Q: The target is a 2Fe-2S ferredoxin from Nitrobacteraceae: MAKINFTDHAGTTRTVDAETGSTVMEAAIRNAIPGIEAECGGACACATCHVYVDEAWRAKVGDPTPMEEDMLDFGYDVRPNSRLSCQIKVTDELDGLVVSTPERQA

The starting nanobody, numbered sequentially along its chain, is: QVQLQESGGGLVQAGGSLRLSCAASAADFSTYTMGWYRQAPGKERAAAAAAFSNGGTVAADSVKGRFTISRDNAKNTVYLQMNSLKPEDTAVYYCAAFSLTPPLTAYWGQGTQVTVSS

In silico complex, binder last:
Amino acid sequence: MAKINFTDHAGTTRTVDAETGSTVMEAAIRNAIPGIEAECGGACACATCHVYVDEAWRAKVGDPTPMEEDMLDFGYDVRPNSRLSCQIKVTDELDGLVVSTPERQA
Amino acid sequence: QVQLQESGGGLVQAGGSLRLSCAASAADFSTYTMGWYRQAPGKERAAAAAAFSNGGTVAADSVKGRFTISRDNAKNTVYLQMNSLKPEDTAVYYCAAFSLTPPLTAYWGQGTQVTVSS
Repeated sequence: MAKINFTDHAGTTRTVDAETGSTVMEAAIRNAIPGIEAECGGACACATCHVYVDEAWRAKVGDPTPMEEDMLDFGYDVRPNSRLSCQIKVTDELDGLVVSTPERQA
Repeated sequence: QVQLQESGGGLVQAGGSLRLSCAASAADFSTYTMGWYRQAPGKERAAAAAAFSNGGTVAADSVKGRFTISRDNAKNTVYLQMNSLKPEDTAVYYCAAFSLTPPLTAYWGQGTQVTVSS
């Protein structure tokens, strides 16, 4: 288990427990985090899982692959610290991870 | 393995229209995010439009209102309707398919040339 902190665009932070081996998106959906919607039924059916990784955590989370960068090109307000949360695997090293959600998804 | 084949490119006068097609050889085509990208001579490849598996679409600001992406899951095909074409739309257009199951996988077509003359 690792704790993940989600800060929404209004500045409210919600901390959830995530299972090691799951994804950040799965933790967000399971805990009804605003800004990462369950509208796609929890399947990998939509690319509405964009988050910003806190600068202190970027090295541990790692950079997107070129393929993920191509997908992020369609995202809303993409920044150097943007990731698709479905691509961030939860590990024990990510306990305390801080991410924030954009104002909206693409 | 997914294979993508674009068609429909060609030479067209400014103000004209063109419809690109991309046929996919994919099991579970409906689960992929499909995209169109373009690369003009001497420039980096740029995103043009995407059709998500949930039915949502997005278009780059430079083509919004002029380009419309659509998909037909029964035919494993994605389309790009390009209207009001401008010379700056001249590029090789690439179809892409993205599987979001980690690790994210992308498949690319070979591209189709669109040339818009003034």

A: Every structure and binding outcome here comes from computation, not measurement.

Q: Before I put p.Asn54Tyr with p.Thr105Asn on the order sheet, does the pair hurt predicted binding?

A: Yes, predicted binding suffers. In CDR2, Asn54 only grazes target Cys46, whereas tyrosine lies against Glu39, Cys40 and Cys46. CDR3 position 105 brushes target Met67 either way. The added contact leaves the loss unexplained, and the starting design remains the template.

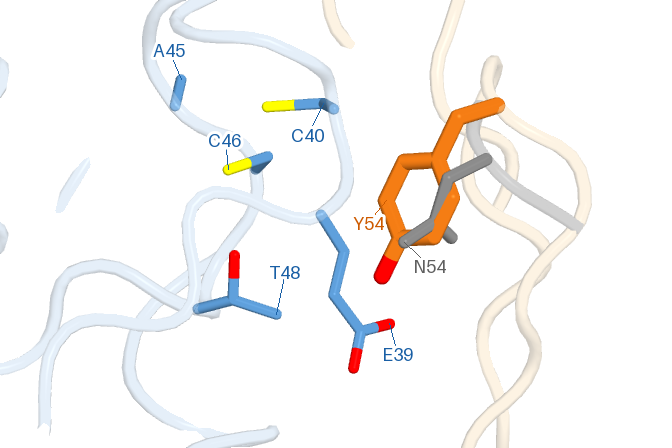
Replacement p.Asn54Tyr near target Glu39, Cys40 and Cys46, with the old side chain gray, the new one orange and target residues blue. In every panel, a dashed line is a polar contact in that particular model; the description keeps to bonds found in a majority of the models.

Q: Is it correct that p.Phe52His outperforms the template?

A: Incorrect; it is predicted to underperform badly. Phe52 in CDR2 rests on target Ala47, and with histidine the model cannot place the nanobody reliably. A smaller, more polar ring probably suits this nonpolar spot poorly.

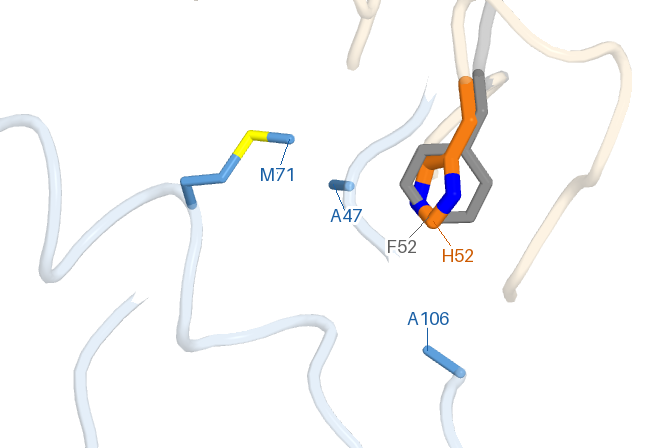
Replacement p.Phe52His, overlaid on the template's pose, near target Ala47 and Met71.

Q: Would p.Phe52Tyr with p.Asn54Met disrupt binding?

A: No, predicted binding looks undisturbed. The ring at 52 shifts from target Ala47 to Cys46, while Met54 reaches Glu39 and Cys40. Tyrosine keeps the six-membered ring that histidine lacks, which may explain the tolerance. Without a gain, the template stays.

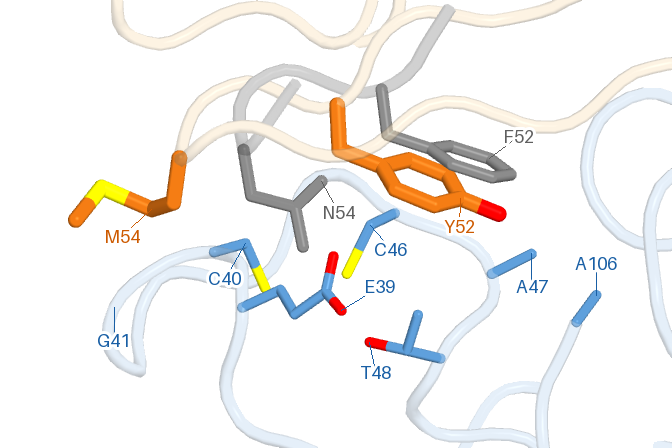
Replacements p.Phe52Tyr and p.Asn54Met near target Glu39, Cys40, Cys46 and Ala47.

Q: True or false: p.Leu100Val would outperform the template.

A: False, the two are predicted to roughly tie. Leu100 in CDR3 touches target Cys44 and Met71, and its backbone hydrogen-bonds to Gln87. Valine trades these for Ala43 and Ala45, apparently a comparable nonpolar seat. Leucine stays.

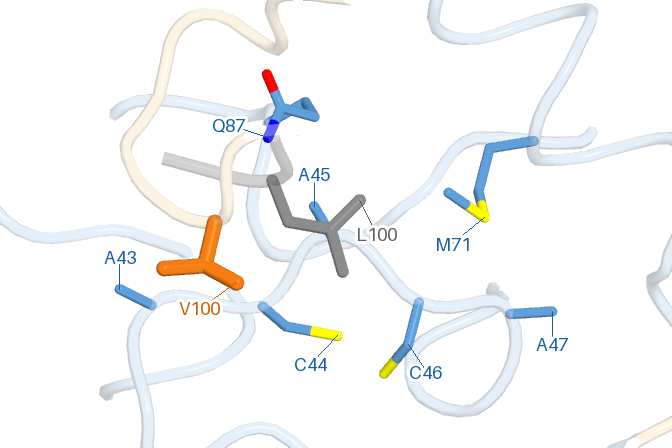
Replacement p.Leu100Val near target Ala43, Cys44, Ala45 and Met71.

Q: Any binding benefit from p.Pro102Ser with p.Leu104Ala?

A: None; the pair is a predicted liability. In CDR3, Pro102 leans on target Gln87, while serine finds no lasting partner. Leu104 covers target Met67, Glu68 and Gln87, with a backbone hydrogen bond to Gln87; alanine retains only Met67. Shrinking both plausibly loosens the loop's grip.

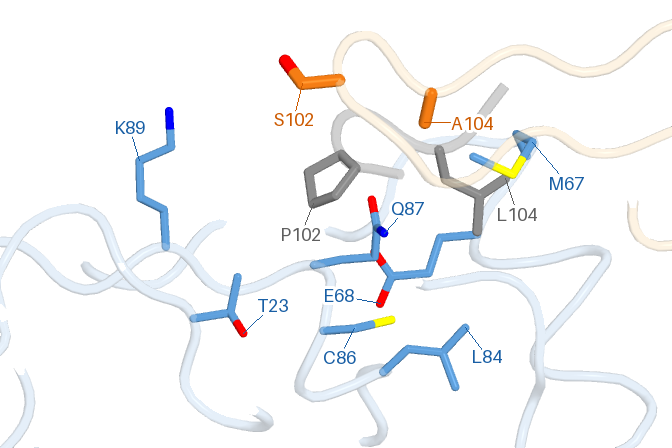
Replacements p.Pro102Ser and p.Leu104Ala near target Met67, Glu68 and Gln87.

Q: Suppose someone swaps in p.Ser53Asp. Is that an upgrade?

A: Yes, a predicted upgrade, and the new template. Ser53 in CDR2 hardly reaches target Ala45, whereas aspartate settles against it. No salt bridge appears, so the benefit may come from a closer fit to the target's cysteine-rich loop.

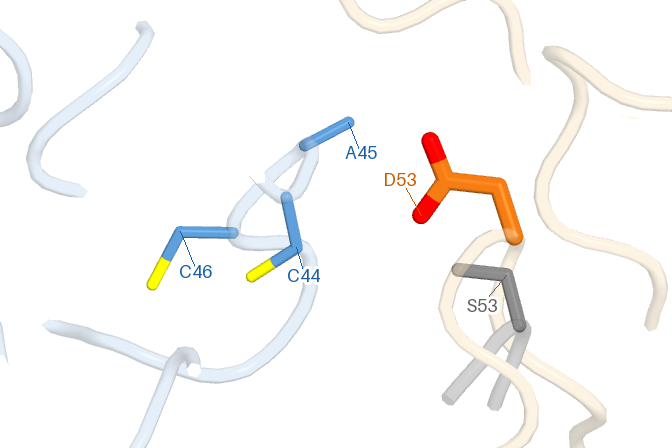
Replacement p.Ser53Asp near target Cys44, Ala45 and Cys46.

Q: Before I order p.Ala50Gly with p.Asp53Phe, does that hurt binding?

A: Yes, modelled binding suffers. Glycine removes the CDR2 methyl group that meets target Phe74, leaving only a glancing touch. Phe53 keeps target Ala45 and adds Cys40 and Cys46. Either the lost methyl or the bulky substitute for aspartate could be responsible.

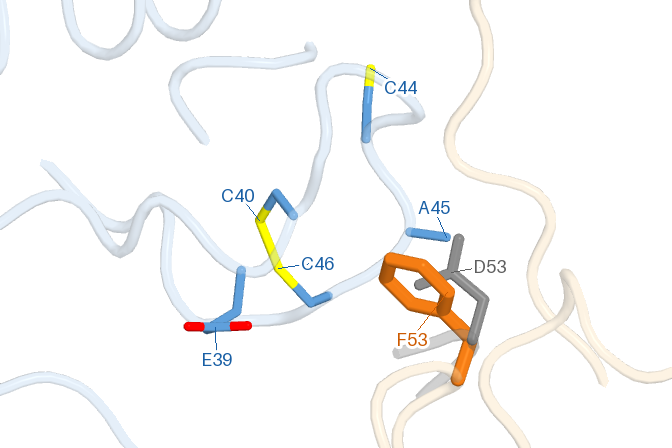
Replacement p.Asp53Phe near target Cys40, Ala45 and Cys46.

Q: Is it correct that p.Thr31His with p.Pro102Tyr outperforms the template?

A: Correct, in the predictions, and both carry forward. In CDR1, Thr31 has no regular partner and histidine just skims target Ala45. Tyr102 extends proline's Gln87 contact to target Thr23 and Lys89. The backbone bond to Gln87 passes from binder Leu100 to Thr101, and binder Phe52 gains target Ala106. The broad ring is a plausible contributor, though neither replacement is tested alone.

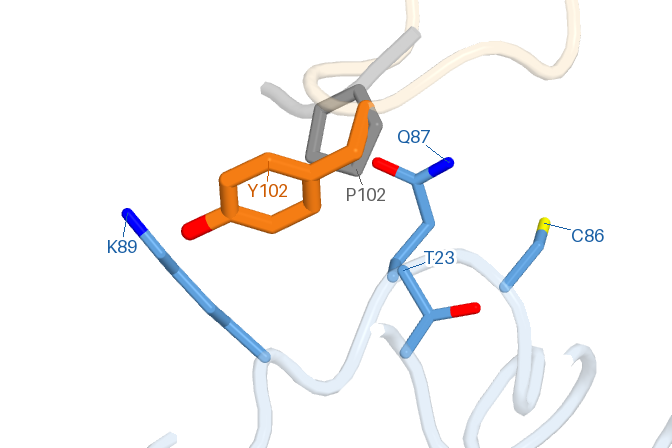
Replacement p.Pro102Tyr near target Thr23, Gln87 and Lys89.

Q: Would p.Phe98Met with p.Leu100Asn disrupt binding?

A: Yes, predicted binding is weakened. Phe98 in CDR3 spans target Asp70 and Met71; methionine keeps only Met71. Asn100 holds target Ala45 but exchanges Met71 for Cys46, and binder Phe52 loses target Ala106. Thinner nonpolar cover over the target's helix may be the cost.

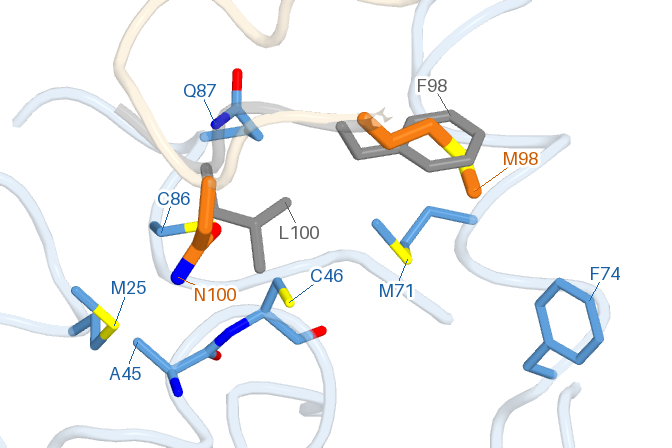
Replacements p.Phe98Met and p.Leu100Asn near target Ala45, Cys46 and Met71.

Q: True or false: p.Thr33Asn with p.Tyr102Thr would outperform the template.

A: False, it is expected to underperform. CDR1 position 33 meets target Met71 either way, though asparagine is more polar. Thr102 keeps target Gln87 and Lys89 and hydrogen-bonds to the Cys86 backbone, but gives up Thr23. The new bond seems insufficient to offset the other changes.

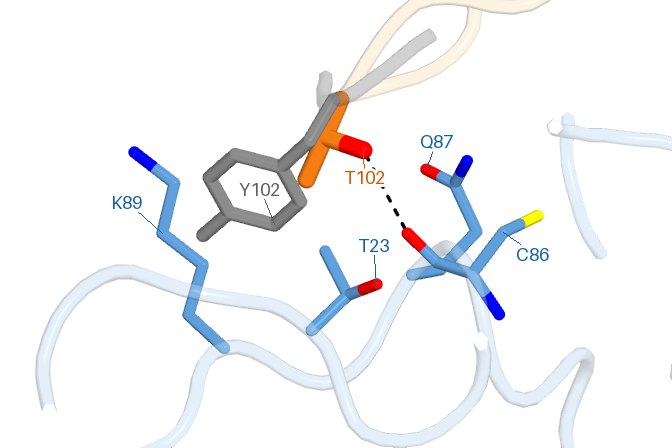
Replacement p.Tyr102Thr near target Thr23, Cys86, Gln87 and Lys89.

Q: Any benefit from p.Ser99Leu with p.Leu104Met?

A: Yes, a predicted benefit, and both join the template. CDR3 position 99 makes no persistent target contact with either residue. Met104 keeps leucine's hold on target Met67 and Gln87, backbone bond included, and adds Glu68 and Met71. Framework Trp108 picks up target Asp70, while binder Phe52 releases target Ala106. Flexible methionine may fit better between the target's methionines, but an indirect effect of Leu99 remains possible.

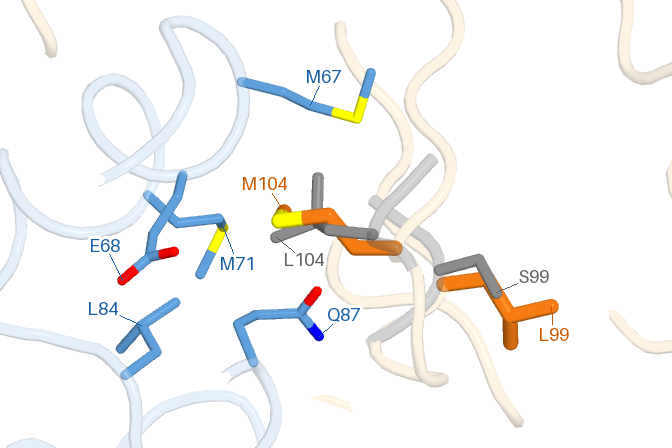
Replacements p.Ser99Leu and p.Leu104Met near target Met67, Glu68, Met71 and Gln87.

Q: Suppose someone swaps in p.Ala50Val with p.Thr101Arg. Is that an upgrade?

A: No, a steep predicted downgrade. Val50 still meets target Phe74, and Arg101 in CDR3 preserves the backbone bond to target Gln87, but binder Asp53 loses target Ala45. These contacts hardly explain so large a drop; crowding by either larger side chain is one possibility.

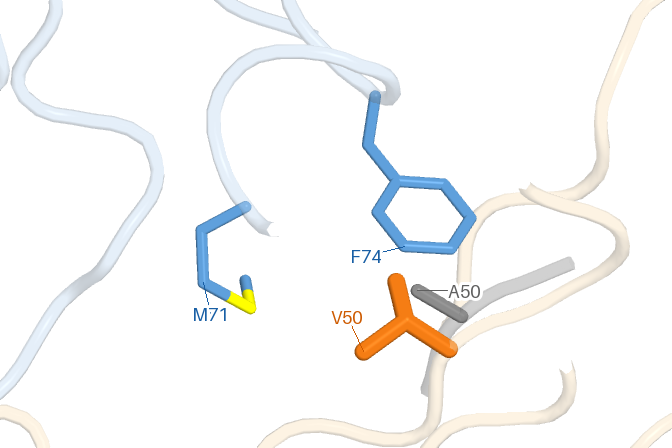
Replacement p.Ala50Val near target Met71 and Phe74.

Q: Before p.Phe98Trp with p.Tyr102Arg goes on the order sheet, does it hurt binding?

A: Yes, predicted binding suffers severely. No dependable arrangement emerges, so the template's Phe98 on target Asp70 and Met71, and Tyr102 on Thr23, Gln87 and Lys89, have no clear counterparts. Tryptophan may be too large, and arginine would bring positive charge near target Lys89.

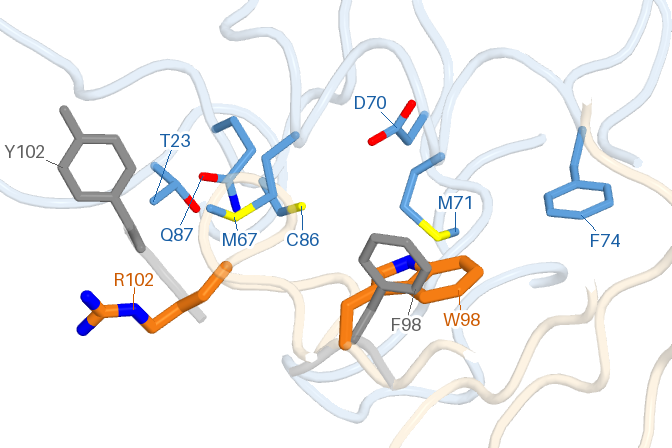
Replacements p.Phe98Trp and p.Tyr102Arg, overlaid on the template's pose, near target Thr23, Asp70, Met71 and Gln87.

Q: Is it correct that p.Val58Phe with p.Thr105Leu outperforms the template?

A: Incorrect; predicted performance is on par. Position 58 in CDR2 touches target Phe74 with either residue, and 105 still only grazes target Met67. Binder Phe52 and Phe98 also reach target Phe74 now, and Phe52 regains target Ala106. The extra bulk seems tolerated but unrewarded, so the template stands.

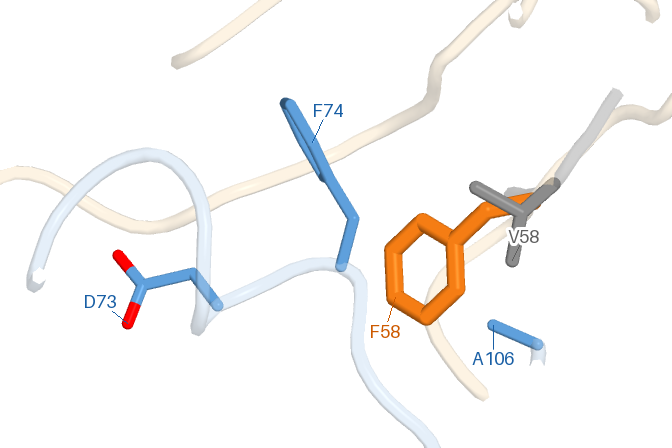
Replacement p.Val58Phe near target Asp73 and Phe74.

Q: Would p.Tyr102Val with p.Ala106Leu disrupt binding?

A: Yes, modelled binding declines. Val102 retains target Gln87 and Lys89 but misses Thr23. In CDR3, Leu106 adds target Asp70 to alanine's Met67 contact. Binder Met104 gains target Cys46, while Trp108 loses target Asp70 and Asp53 loses target Ala45. That suggests the nanobody sits differently, without showing which replacement moves it.

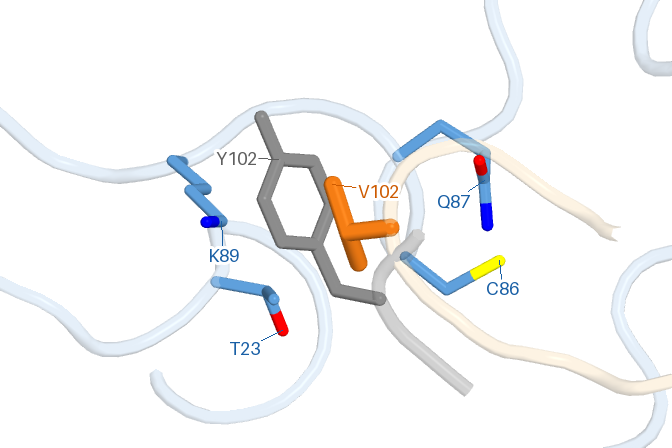
Replacement p.Tyr102Val near target Thr23, Gln87 and Lys89.

Q: True or false: p.Phe98Arg with p.Leu100Gln would outperform the template.

A: False, it is predicted to fall far short. Arg98 keeps target Met71 and forms a salt bridge with Asp70, already paired with framework Arg45 in the template. Gln100 keeps target Ala45 and Cys46, adding Cys86 and a hydrogen bond to the Cys46 backbone, but abandons Ala47 and Met71. Burying polar groups here probably costs more than the new bonds repay.

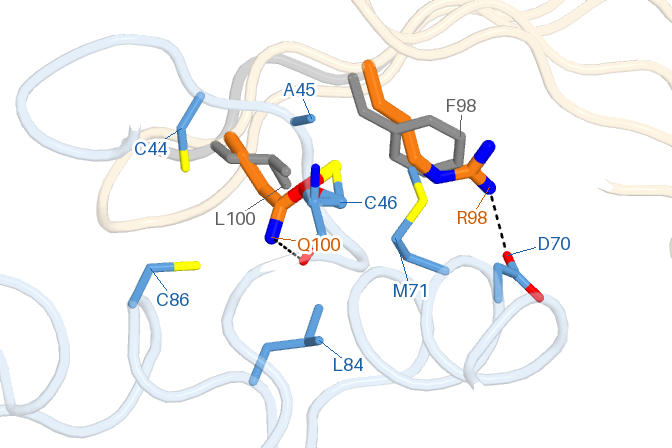
Replacements p.Phe98Arg and p.Leu100Gln near target Cys46, Asp70, Met71 and Cys86.

Q: Any benefit from p.Tyr102Leu with p.Met104Thr?

A: None; the predicted penalty is large. Leu102 keeps target Gln87 and Lys89 but drops Thr23. Thr104 retains target Met67 and the backbone bond to Gln87, adding another hydrogen bond there, yet loses Glu68 and Met71. As with alanine, a short side chain at 104 may leave too much uncovered.

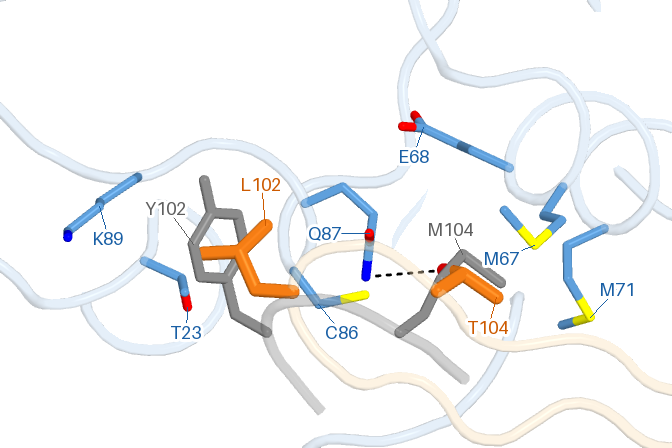
Replacements p.Tyr102Leu and p.Met104Thr near target Thr23, Met67, Met71 and Gln87.

Q: Suppose someone swaps in p.Phe98Trp with p.Tyr102Ser. Is that an upgrade?

A: No, a major predicted downgrade. The model again finds no trustworthy placement, leaving the contacts of Phe98 with target Asp70 and Met71, and of Tyr102 around target Gln87, unaccounted for. Tryptophan is common to both such candidates, but so is the loss of tyrosine.

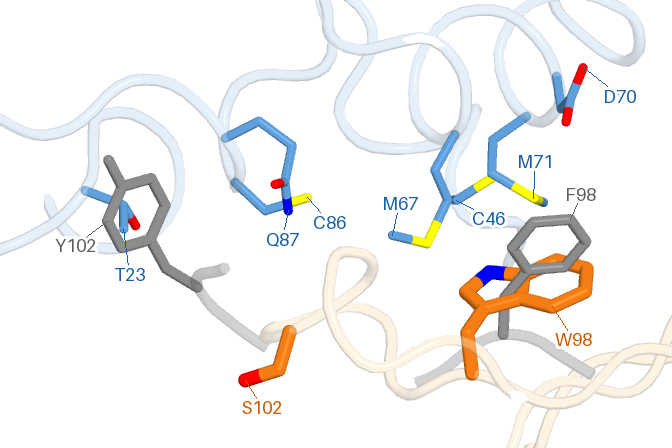
Replacements p.Phe98Trp and p.Tyr102Ser, overlaid on the template's pose, near target Thr23, Asp70, Met71 and Gln87.

Q: Which design comes out best?

A: The template carrying p.Thr31His, p.Ser53Asp, p.Ser99Leu, p.Pro102Tyr and p.Leu104Met is predicted to bind far better than the start, with a confidently modelled interface. Its sequence is: QVQLQESGGGLVQAGGSLRLSCAASAADFSHYTMGWYRQAPGKERAAAAAAFDNGGTVAADSVKGRFTISRDNAKNTVYLQMNSLKPEDTAVYYCAAFLLTYPMTAYWGQGTQVTVSS

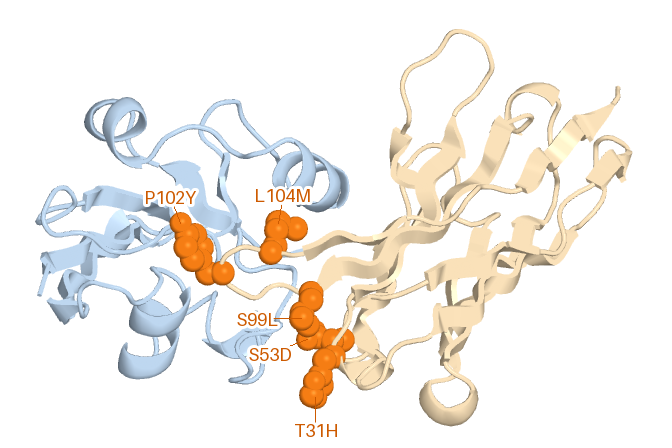
The final complex, with the target pale blue, the nanobody pale orange and side chains that differ from the start as orange spheres.

Q: What does this target want from a binder?

A: The predictions favor nonpolar cover over the target's helical Met67, Met71 and Phe74, supplied by binder Phe98, Leu100, Met104 and a small Ala50. Framework Tyr37 and Arg45, never varied, bond to target Asp70. Along the target's cysteine-rich loop, they favor a six-membered aromatic ring at 52 and aspartate at 53, the only gain traced to a single replacement. Around target Gln87, they favor backbone hydrogen bonds from 101 and 104, with Tyr102 stretching to target Thr23 and Lys89.

They disfavor histidine at 52 and, on the evidence of paired replacements, polar residues at 100, short ones at 104, and giving up Ala50, Phe98 or Tyr102. Extra contacts or hydrogen bonds alone do not reliably improve predicted binding.